# An antibody Fv against a Daphnia C1q domain

The binder covered a patch of strands and adjoining loops on a C1q domain-containing protein from Daphnia pulex, a surface mixing charged side chains with aromatic ones and exposed backbone. All structures and outcomes here were computed, with no laboratory measurement.

Target sequence: MDLRTGKFTAPRKGVYFFSFTGLLEFPSSSSFVYLGVLLYLNGERIGRGLVDAVNTVAGQNGPLTLQSTLNLKSGDEVWVEIDAISSRVELFDDDYHYTHFTGFLLEEEIVASL

Starting heavy (HC) and light (LC) chain variable domains: VH: QVQLKQSDAELVKPGASVKISCKASGYTFTDYYMHWVKQKPEQGLDWIGYIYMSSSFTKYNEKFKDKVTLTADKSSSTASMHLNSLTSEDSAVYFCKREKNGLSYWGQGTTLTVSS VL: DILMTQSHKFMSTSVGDRVSITCKASQDILVFLAWYQQKPGRSPKVLIYSMTTRYTGVPDRFTGSGSGTDFTLTISNVQSEDLTDYFCQQYDDEPFTFGVGTKLELK

Here is the predicted structure of the unmutated complex.
């Protein structure tokens, strides 16, 4: 499992939508367990997703989602990283593609000429 | 190995400005934050701010926003902190600190003494 | 600003003992807490980050624990080199803030 998604570089100014989804698997644990991710814009932390639990059983699952709509300039970089993870917590990375990072342009900026 | 080499101790007069530098080596420079921290023996540690090395995005503690300017030079792998309008309250040890996701490496510190 | 409180500025211990240093945050900081060791005249050195993750090369006798607002650094089998200063730091919300420190001393 990669700790960071690849960087999305905005090709042009506009409004973009980003979505991260993942499915966590927890170990059997009486202790506090967790997984957290951050959404970054040029190194600024702009959103956080955290899933935690206590008293988990082996194979217990939790969904993790993080979405944002961003006004970007050409060349802006957006990505997601895992910023906190306890021992033996995993994101599924299998043939069912439970973990995805998606981004797309919603609206280009309209420039008025005079 | 990760190394952060800070510039030498400075003795300066009140009202002057100073630049403290932090040269990084031993890692991929662009994917990390450089934080700056002030330490006075009796007053503990104060977080000054950070700069994200690839984009030069900065954040400042409000307490220091009018005192400090943070810069980065990717070509030399050097982060710098500029302090202006120095007073005796600025006398301290200043650390640079490379950080990602809570994991930090600290420079050796630069002692700044502001004295008439 | 999130206040980080280390209630004991000084703690006395003996080599071989088990000691727990506490740190309380003024609000829930989730897991975003680091512990540092600082020896006199030297820069801080990270021991624990993400509340429980021991940095590579830090001895097993150092463990971090807690939840939300209450955090503990436990040192088992204290060694003479452990008799120095320990700080907590939150990195959940800006400005990032430090505890004032706890100094471990020989009893």
């Amino acid at each position: 499992m990669d700790l960071r998604t690849g960087k999305f570089t905005a090709p042009r100014k506009g409004v973009y939508f980003f979505s991260f989804t993942g499915l966590l698997e927890f170990p059997s644990s009486s202790s506090f367990v967790y997984l957290g991710v951050l959404l970054y814009l040029n190194g600024e932390r702009i959103g956080r997703g955290l899933v935690d639990a206590v008293n988990t059983v082996a194979g217990q699952n939790g969904p993790l989602t993080l979405q944002s709509t961003l006004n970007l300039k050409s060349g802006d970089e957006v990505w997601v990283e895992i910023d906190a993870i306890s021992s033996r917590v995993e994101l599924f990375d299998d043939d069912y593609h439970y973990t995805h990072f998606t981004g797309f342009l919603l609206e280009e900026e309209i420039v008025a000429s005079l | 190995q990760v190394q952060l080499k800070q510039s030498d101790a400075e003795l300066v007069k009140p009202g002057a400005s100073v630049k403290i530098s932090c040269k990084a080596s031993g890692y991929t420079f662009t994917d990390y934050y450089m934080h700056w921290v002030k330490q006075k023996p009796e007053q503990g540690l104060d977080w000054i701010g950070y700069i994200y090395m690839s984009s030069s995005f900065t954040k400042y503690n409000e307490k220091f926003k009018d005192k400090v300017t943070l810069t980065a030079d990717k070509s030399s792998s050097t982060a710098s902190m500029h302090l202006n309008s120095l007073t005796s309250e600025d006398s301290a040890v200043y650390f640079c600190k490379r950080e990602k996701n809570g994991l930090s490496y600290w420079g050796q510190g630069t002692t700044l003494t502001v004295s008439s | 600003d999130i206040l980080m409180t280390q209630s004991h500025k000084f703690m006395s211990t003996s080599v071989g003992d088990r000691v727990s240093i506490t740190c309380k945050a003024s609000q829930d900081i989730l897991v975003f807490l680091a512990w540092y060791q600082q020896k006199p005249g030297r820069s801080p050195k990270v021991l624990i980050y993400s509340m429980t993750t021991r940095y590579t090369g830090v001895p097993d006798r150092f463990t971090g624990s807690g939840s939300g607002t209450d955090f503990t650094l436990t040192i088992s089998n204290v060694q003479s080199e452990d008799l120095t200063d320990y700080f907590c730091q939150q990195y959940d919300d800006e400005p990032f803030t430090f505890g004032v420190g706890t100094k471990l001393e020989l009893k």

Numbering is sequential along each chain, and residues without an HC or LC label belong to the target. Initially, the HC loops lay over Tyr40, Asn42–Glu44 and Trp79 and reached Arg4 and Glu81–Asp83. The LC loops covered Phe32, Tyr34, Arg48, Leu50, Asp83 and Ala84. Each mutant was built on, and compared with, the running best.

## The Tyr40 patch and the Glu81–Asp83 strand

The binder bearing HC Y33N/LC T52Y was predicted to fall far short of the running best, then the starting design. HC Tyr33 had rested against Tyr40 and Gly43 and hydrogen-bonded to the Gly43 backbone, while LC Thr52 had bonded to Tyr34. The mutant could not be placed reliably. Asparagine may have offered too little flat surface, but the two changes were not separated.

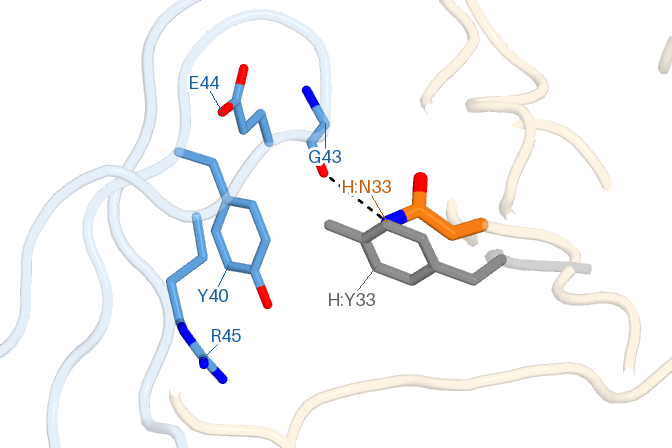
HC Y33N near target Tyr40, Gly43, Glu44 and Arg45, with the old side chain gray, the new one orange and target residues blue. Dashes in these pictures mark polar contacts in a single prediction; the text counts only contacts that most of the models share.

Predicted affinity after HC Y33H/N101S improved, and both changes were carried forward. HC His33 retained the tyrosine's contacts with a smaller ring. HC Ser101 gave up the asparagine's hydrogen bond to Glu81 but still bonded to the Ile82 backbone and lay against Asp83. HC Tyr52 gained a bond to Lys7, and HC Phe57 and HC Lys100 made new contact with Gly43 and Glu81, respectively. The smaller side chains perhaps let the chain settle closer.

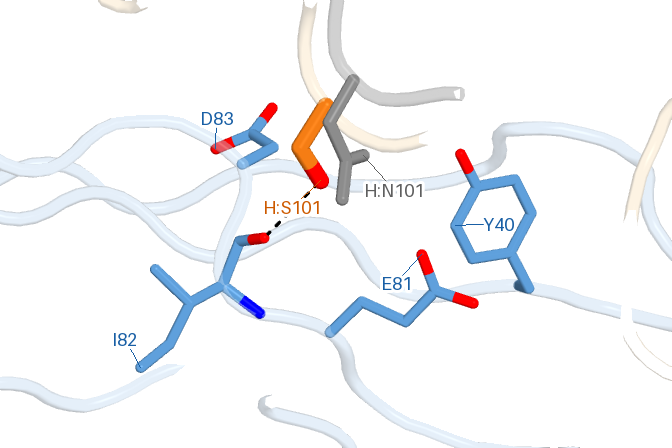
HC N101S beside target Tyr40, Glu81, Ile82 and Asp83.

On computed evidence, HC S101R/LC E94R seemed to hurt binding severely. No dependable pose emerged. Arginine might have seemed suited to the acidic Glu81 and Asp83, but it was probably too long for a position so near the target backbone. The LC change also put a positive charge where glutamate had formed a salt bridge with Arg45.

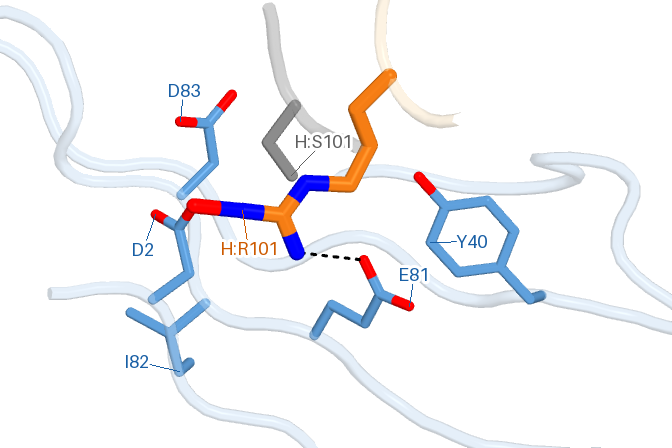
HC S101R with target Asp2, Tyr40 and Glu81–Asp83.

## Around Tyr34, Arg4 and Arg48

For LC V31S/T52Y, the predicted result was a loss relative to the running best. LC Ser31 stayed against Tyr34, adding a backbone hydrogen bond, but lost the valine's contact with target Phe32. LC Tyr52 exchanged the threonine's bonds to Tyr34 for bonds to the Ile85 and Ser87 backbone. LC Ser50 and LC Met51 also lost contacts, suggesting that the new bonds came at the expense of the loop's fit.

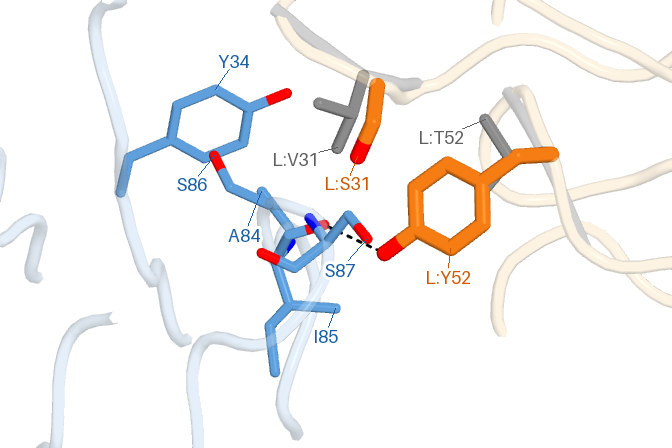
LC V31S/T52Y near target Tyr34 and Ala84–Ser87, with the old binder superposed on the new pose.

As a result of HC K100Q/LC D92Y, predicted affinity increased, and this mutant became the running best. HC Lys100 had formed salt bridges with Asp2 and Glu81 but sat near the like-charged Arg4. Neutral glutamine hydrogen-bonded to Glu81 and leaned on Leu3, while HC Asp31 gained a backbone bond to Arg4. LC Tyr92 lost the aspartate's salt bridge with Arg48 but preserved its backbone bonds to Arg45 and Arg48. These salt bridges were apparently dispensable, although neither change could be credited alone.

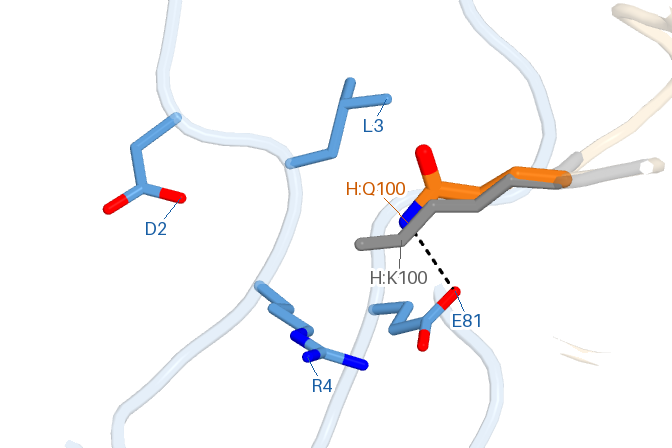
HC K100Q among target Asp2, Leu3, Arg4 and Glu81.

The binder bearing HC S55T/LC F32H greatly underperformed the running best in the prediction. HC Ser55 had bonded to the Asn42 backbone, whereas threonine found no stable partner. LC Phe32 had lain against Arg48, Asp83 and Ala84, but the smaller, more polar histidine met target Phe32 instead. The salt bridge from LC Glu94 to Arg45 also disappeared, so the disturbance extended beyond the changed positions.

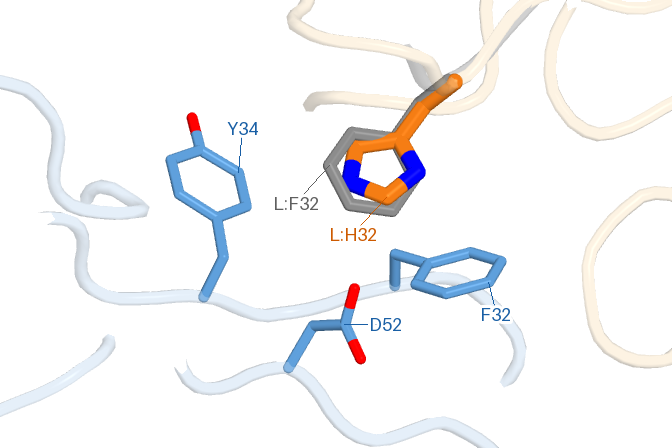
LC F32H with target Phe32, Tyr34 and Asp52, the old binder overlaid on the new pose.

Modelled affinity after HC H33Y/LC L30Y was sharply reduced. The binding arrangement became uncertain. Tyrosine at HC 33 had been accommodated in the starting design, so suspicion fell more on LC 30, where a bulky ring replaced a leucine in hydrophobic contact with Leu50. The intervening changes might also have left HC 33 less room.

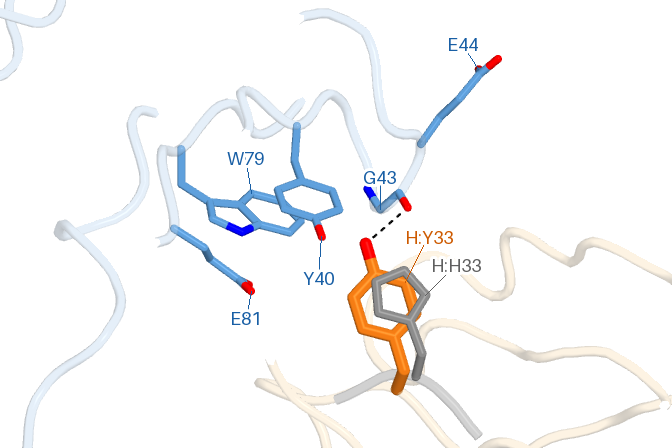
HC H33Y near target Tyr40, Gly43, Glu44, Trp79 and Glu81.

## The Asn42–Glu44 turn and its neighbours

HC F57R/S101R appeared, by prediction, to damage binding badly. HC Phe57 had covered Gly43 and Glu44, and HC Ser101 had fitted against Ile82 and Asp83. Despite the nearby acidic groups, the arginines yielded no credible pose. The same had happened with the earlier HC Arg101 mutant, which strengthened the case for crowding there and left the effect at HC 57 unresolved.

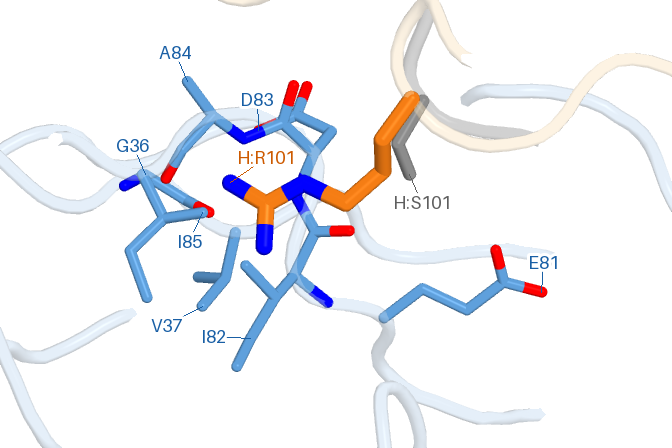
HC S101R overlaid on the earlier pose, with target Gly36, Val37 and Glu81–Ile85.

The computed result for HC Y52P/LC T53N was a large loss against the running best. HC Tyr52 had spanned Asn42, Gly43 and Trp79 and bonded to Lys7, while LC Thr53 had bonded to the Ile85 backbone. The mutant's position was unresolved. Proline lacks the tyrosine's reach and hydroxyl and constrains the backbone, making it the likelier cause.

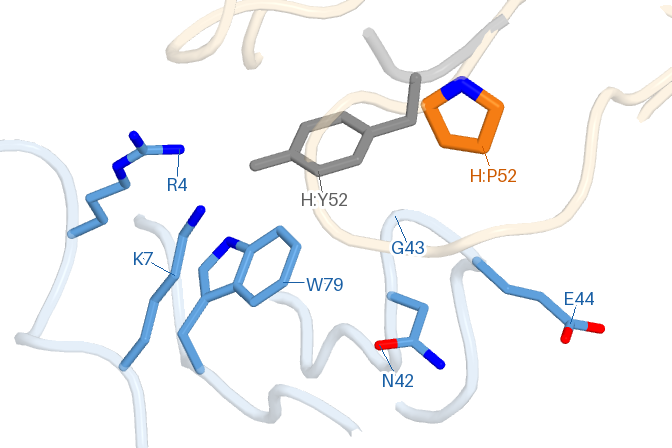
HC Y52P overlaid on the earlier pose, near target Lys7, Asn42–Glu44 and Trp79.

## Arg45 and the heavy-chain contacts

With HC S101T/LC Y92W, expected affinity decreased steeply. HC Thr101 lost the bond to Ile82 and only grazed Asp83. LC Trp92 kept the backbone bonds to Arg45 and Arg48 and added packing against Arg48, but the binder shifted. Threonine branches close to its backbone, which may have fitted poorly where unbranched serine and even asparagine had sat. The larger tryptophan could also have driven the shift.

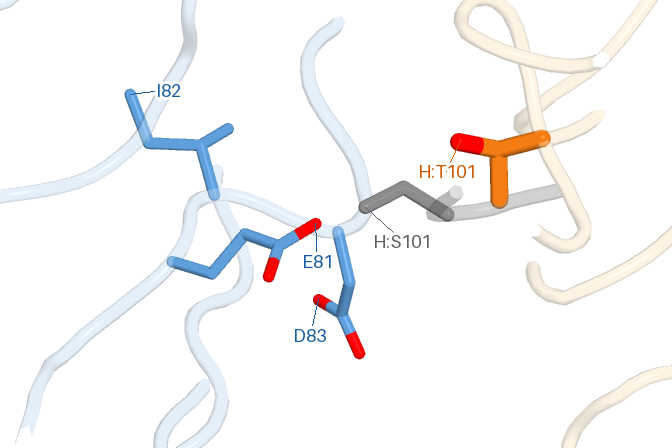
HC S101T beside target Glu81, Ile82 and Asp83.

The binder bearing LC Y91Q/F96L was predicted to perform like the running best and was not retained. LC Gln91 preserved the hydrogen bond to Arg45, which came from the binder's backbone and so needed no particular side chain. LC Leu96 made only marginal contact with Arg45, where phenylalanine had packed. Neither ring seemed essential.

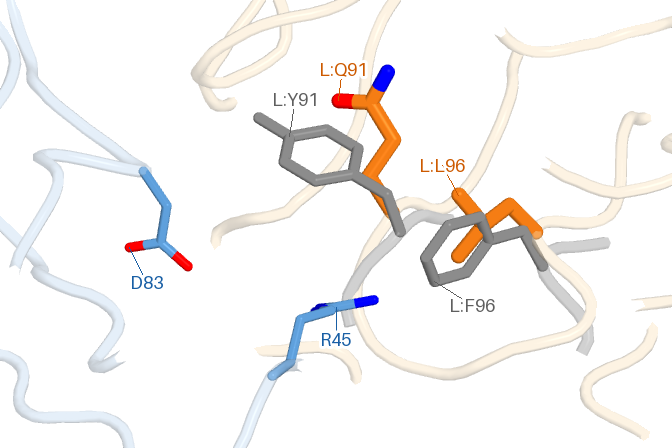
LC Y91Q/F96L near target Arg45 and Asp83.

Computed affinity after HC H33A/LC E94D dropped greatly. No trustworthy pose remained. Alanine removed the ring that had met Tyr40 and Gly43, consistent with the earlier asparagine mutant. Aspartate kept the LC charge but shortened its reach toward Arg45, so either change could have contributed.

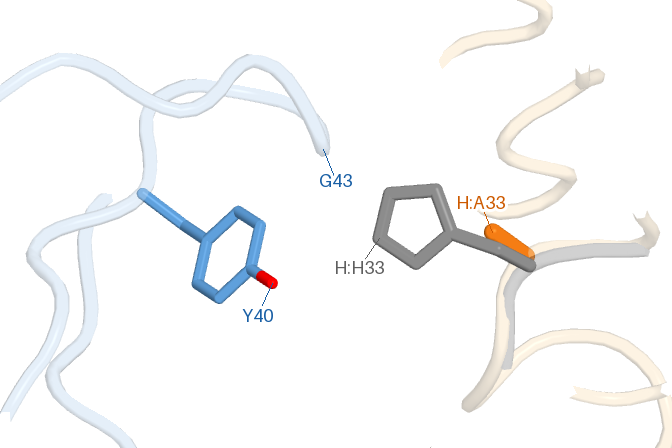
HC H33A overlaid on the earlier pose, beside target Tyr40 and Gly43.

HC Q100R/LC D93N seemed neutral for predicted binding, and the running best stood. HC Arg100 replaced the glutamine's hydrogen bond to Glu81 with a salt bridge, but brought positive charge near Arg4, and HC Asp31 lost its backbone bond to that residue. These effects may have cancelled. LC Asp93 had only brushed Arg45, and asparagine made no lasting contact.

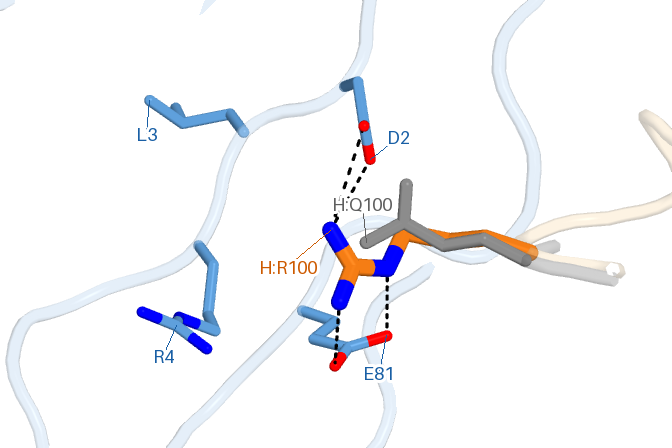
HC Q100R with target Asp2, Leu3, Arg4 and Glu81.

For HC Q100Y/LC S50W, the modelled result was a loss relative to the running best. HC Tyr100 lay against Leu3, Arg4 and Glu81 without the glutamine's hydrogen bond. LC Trp50 added contact with Asp83 and moved the serine's hydrogen bond from the Ile85 backbone to that of Asp83. Meanwhile, HC Asp31 lost its salt bridge and packing with Arg4, and HC Ser101 no longer rested on Asp83. The large rings apparently displaced useful neighbours.

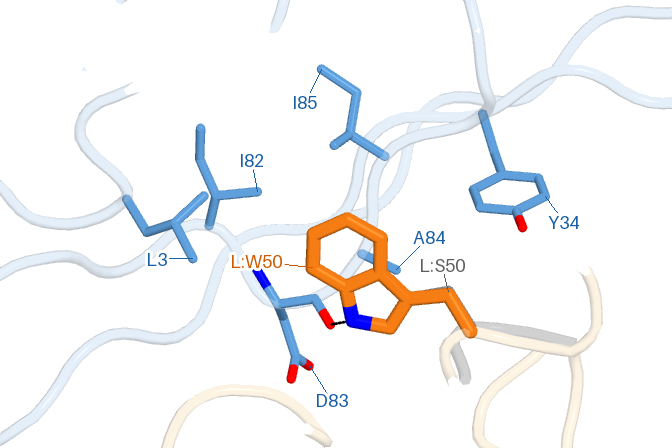
LC S50W near target Leu3, Tyr34 and Ile82–Ile85.

As a result of HC S101A/L103I, predicted affinity rose, and both changes were kept. HC Ala101 still sat against Asp83 but could not form the serine's bond to Ile82. Neither leucine nor isoleucine at HC 103 engaged the target consistently. The contacts did not explain the gain, though a snugger fit or a subtly reshaped loop was possible.

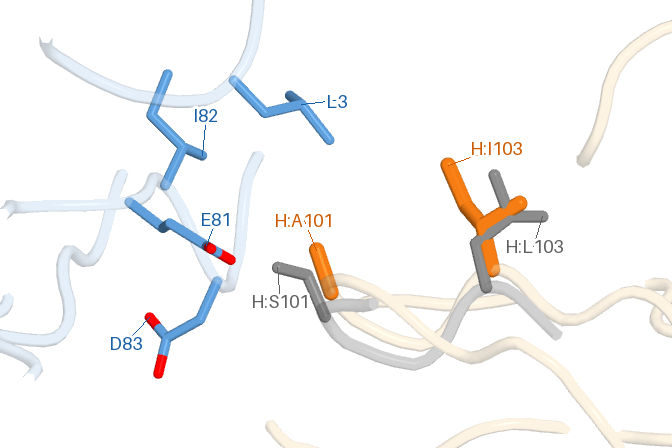
HC S101A/L103I with target Leu3 and Glu81–Asp83.

## The Asn42 and Ala84 flanks

The binder bearing HC Y50D/S55A was predicted to underperform the running best by a wide margin. HC Tyr50 had only skimmed Gly43 and Arg45, and HC Ser55 had bonded to Asn42. Neither replacement held a contact, and HC His33, HC Tyr52 and HC Phe57 all came away from Gly43. HC Tyr50 may have supported these rings, or the serine hydroxyl may have anchored the loop.

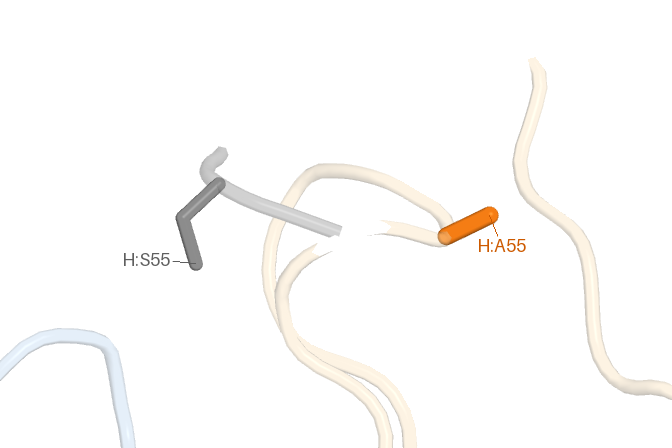
HC S55A, with the old binder overlaid on the new pose and no target residue close enough to draw.

Expected affinity after HC S55Q/LC F32W was much reduced. The complex could not be modelled with confidence. Glutamine lengthened the short link to Asn42, and tryptophan enlarged the ring lying against Arg48, Asp83 and Ala84. Together with the earlier mutants, this suggested a close fit at one or both positions.

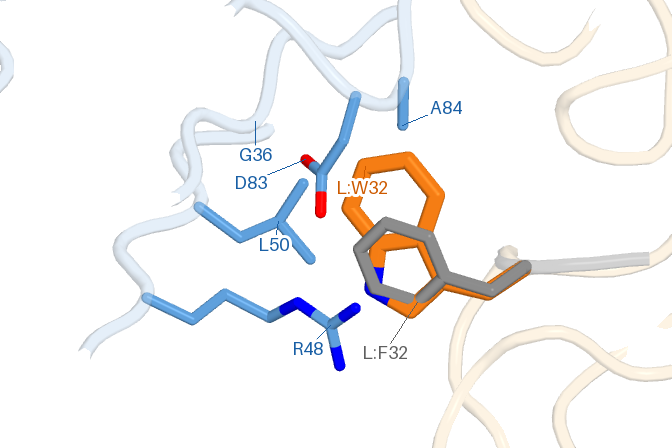
LC F32W overlaid on the earlier pose, near target Gly36, Arg48, Leu50, Asp83 and Ala84.

HC D31W/LC S50R seemed, in the prediction, to weaken binding greatly and was dropped. HC Trp31 kept the packing and backbone bond with Arg4 but forfeited the salt bridge. LC Arg50 held on to Ala84 and Ile85 but lost its backbone bond to Tyr34. LC Met51 and LC Thr52 also lost Tyr34, and LC Thr53 lost Ile85, as though the long side chain had pushed the loop away.

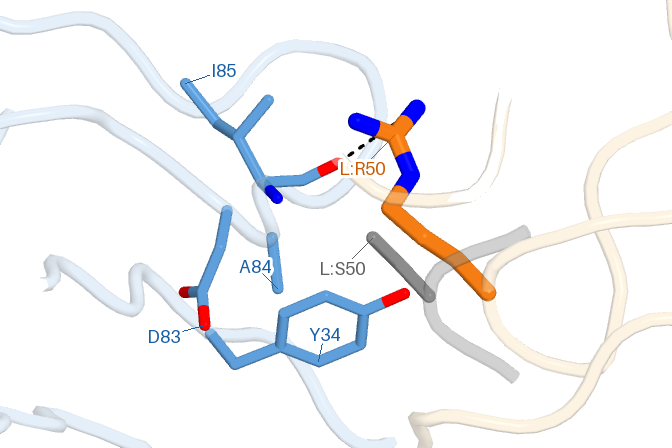
LC S50R beside target Tyr34 and Asp83–Ile85.

## The whole interface

The overall best design carried HC Y33H/K100Q/N101A/L103I and LC D92Y. Its predicted binding was far better than that of the starting design, although the modelled interface was only moderately confident.

Final sequences: VH: QVQLKQSDAELVKPGASVKISCKASGYTFTDYHMHWVKQKPEQGLDWIGYIYMSSSFTKYNEKFKDKVTLTADKSSSTASMHLNSLTSEDSAVYFCKREQAGISYWGQGTTLTVSS VL: DILMTQSHKFMSTSVGDRVSITCKASQDILVFLAWYQQKPGRSPKVLIYSMTTRYTGVPDRFTGSGSGTDFTLTISNVQSEDLTDYFCQQYYDEPFTFGVGTKLELK

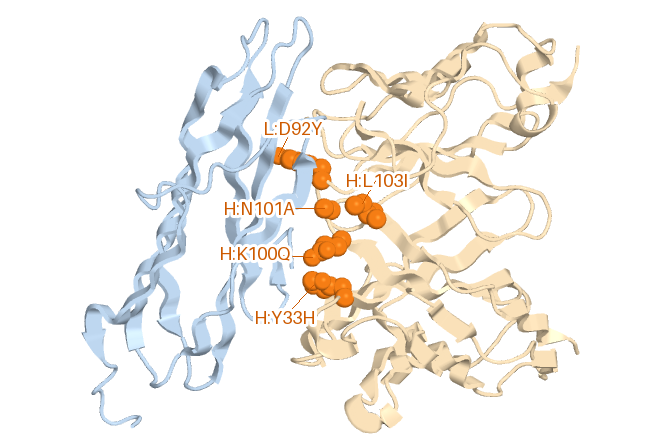
The final complex, with the target pale blue, the binder pale orange and side chains differing from the start as orange spheres.

Because changes came in pairs, the preferences at single positions remained inferences. Over the Tyr40–Glu44 patch, the predictions favored rings at HC 33 (histidine in the best design), HC 50, HC 52 and HC 57, with serine at HC 55 bonding to Asn42. Arg4 was best met by an acidic HC 31. Glu81 suited a long polar side chain at HC 100, with glutamine retained and arginine tolerated. Against Asp83, HC 101 did best with alanine or serine.

On the light chain, the predictions favored leucine at LC 30 against Leu50, valine at LC 31 against Tyr34, and phenylalanine at LC 32 against Arg48, Asp83 and Ala84. Small hydroxyl-bearing residues at LC 50, 52 and 53 suited Tyr34 and the Ile85 backbone. LC 91 and 92 held Arg45 and Arg48 through backbone bonds, allowing some side-chain variation, while both mutants that replaced LC Glu94 fared poorly.

The predictions argued against arginine or threonine at HC 101, bulky residues at LC 50 and 52, and removing the rings around Gly43. Overall, they favored preserving a close fit over adding large or charged side chains for extra contact.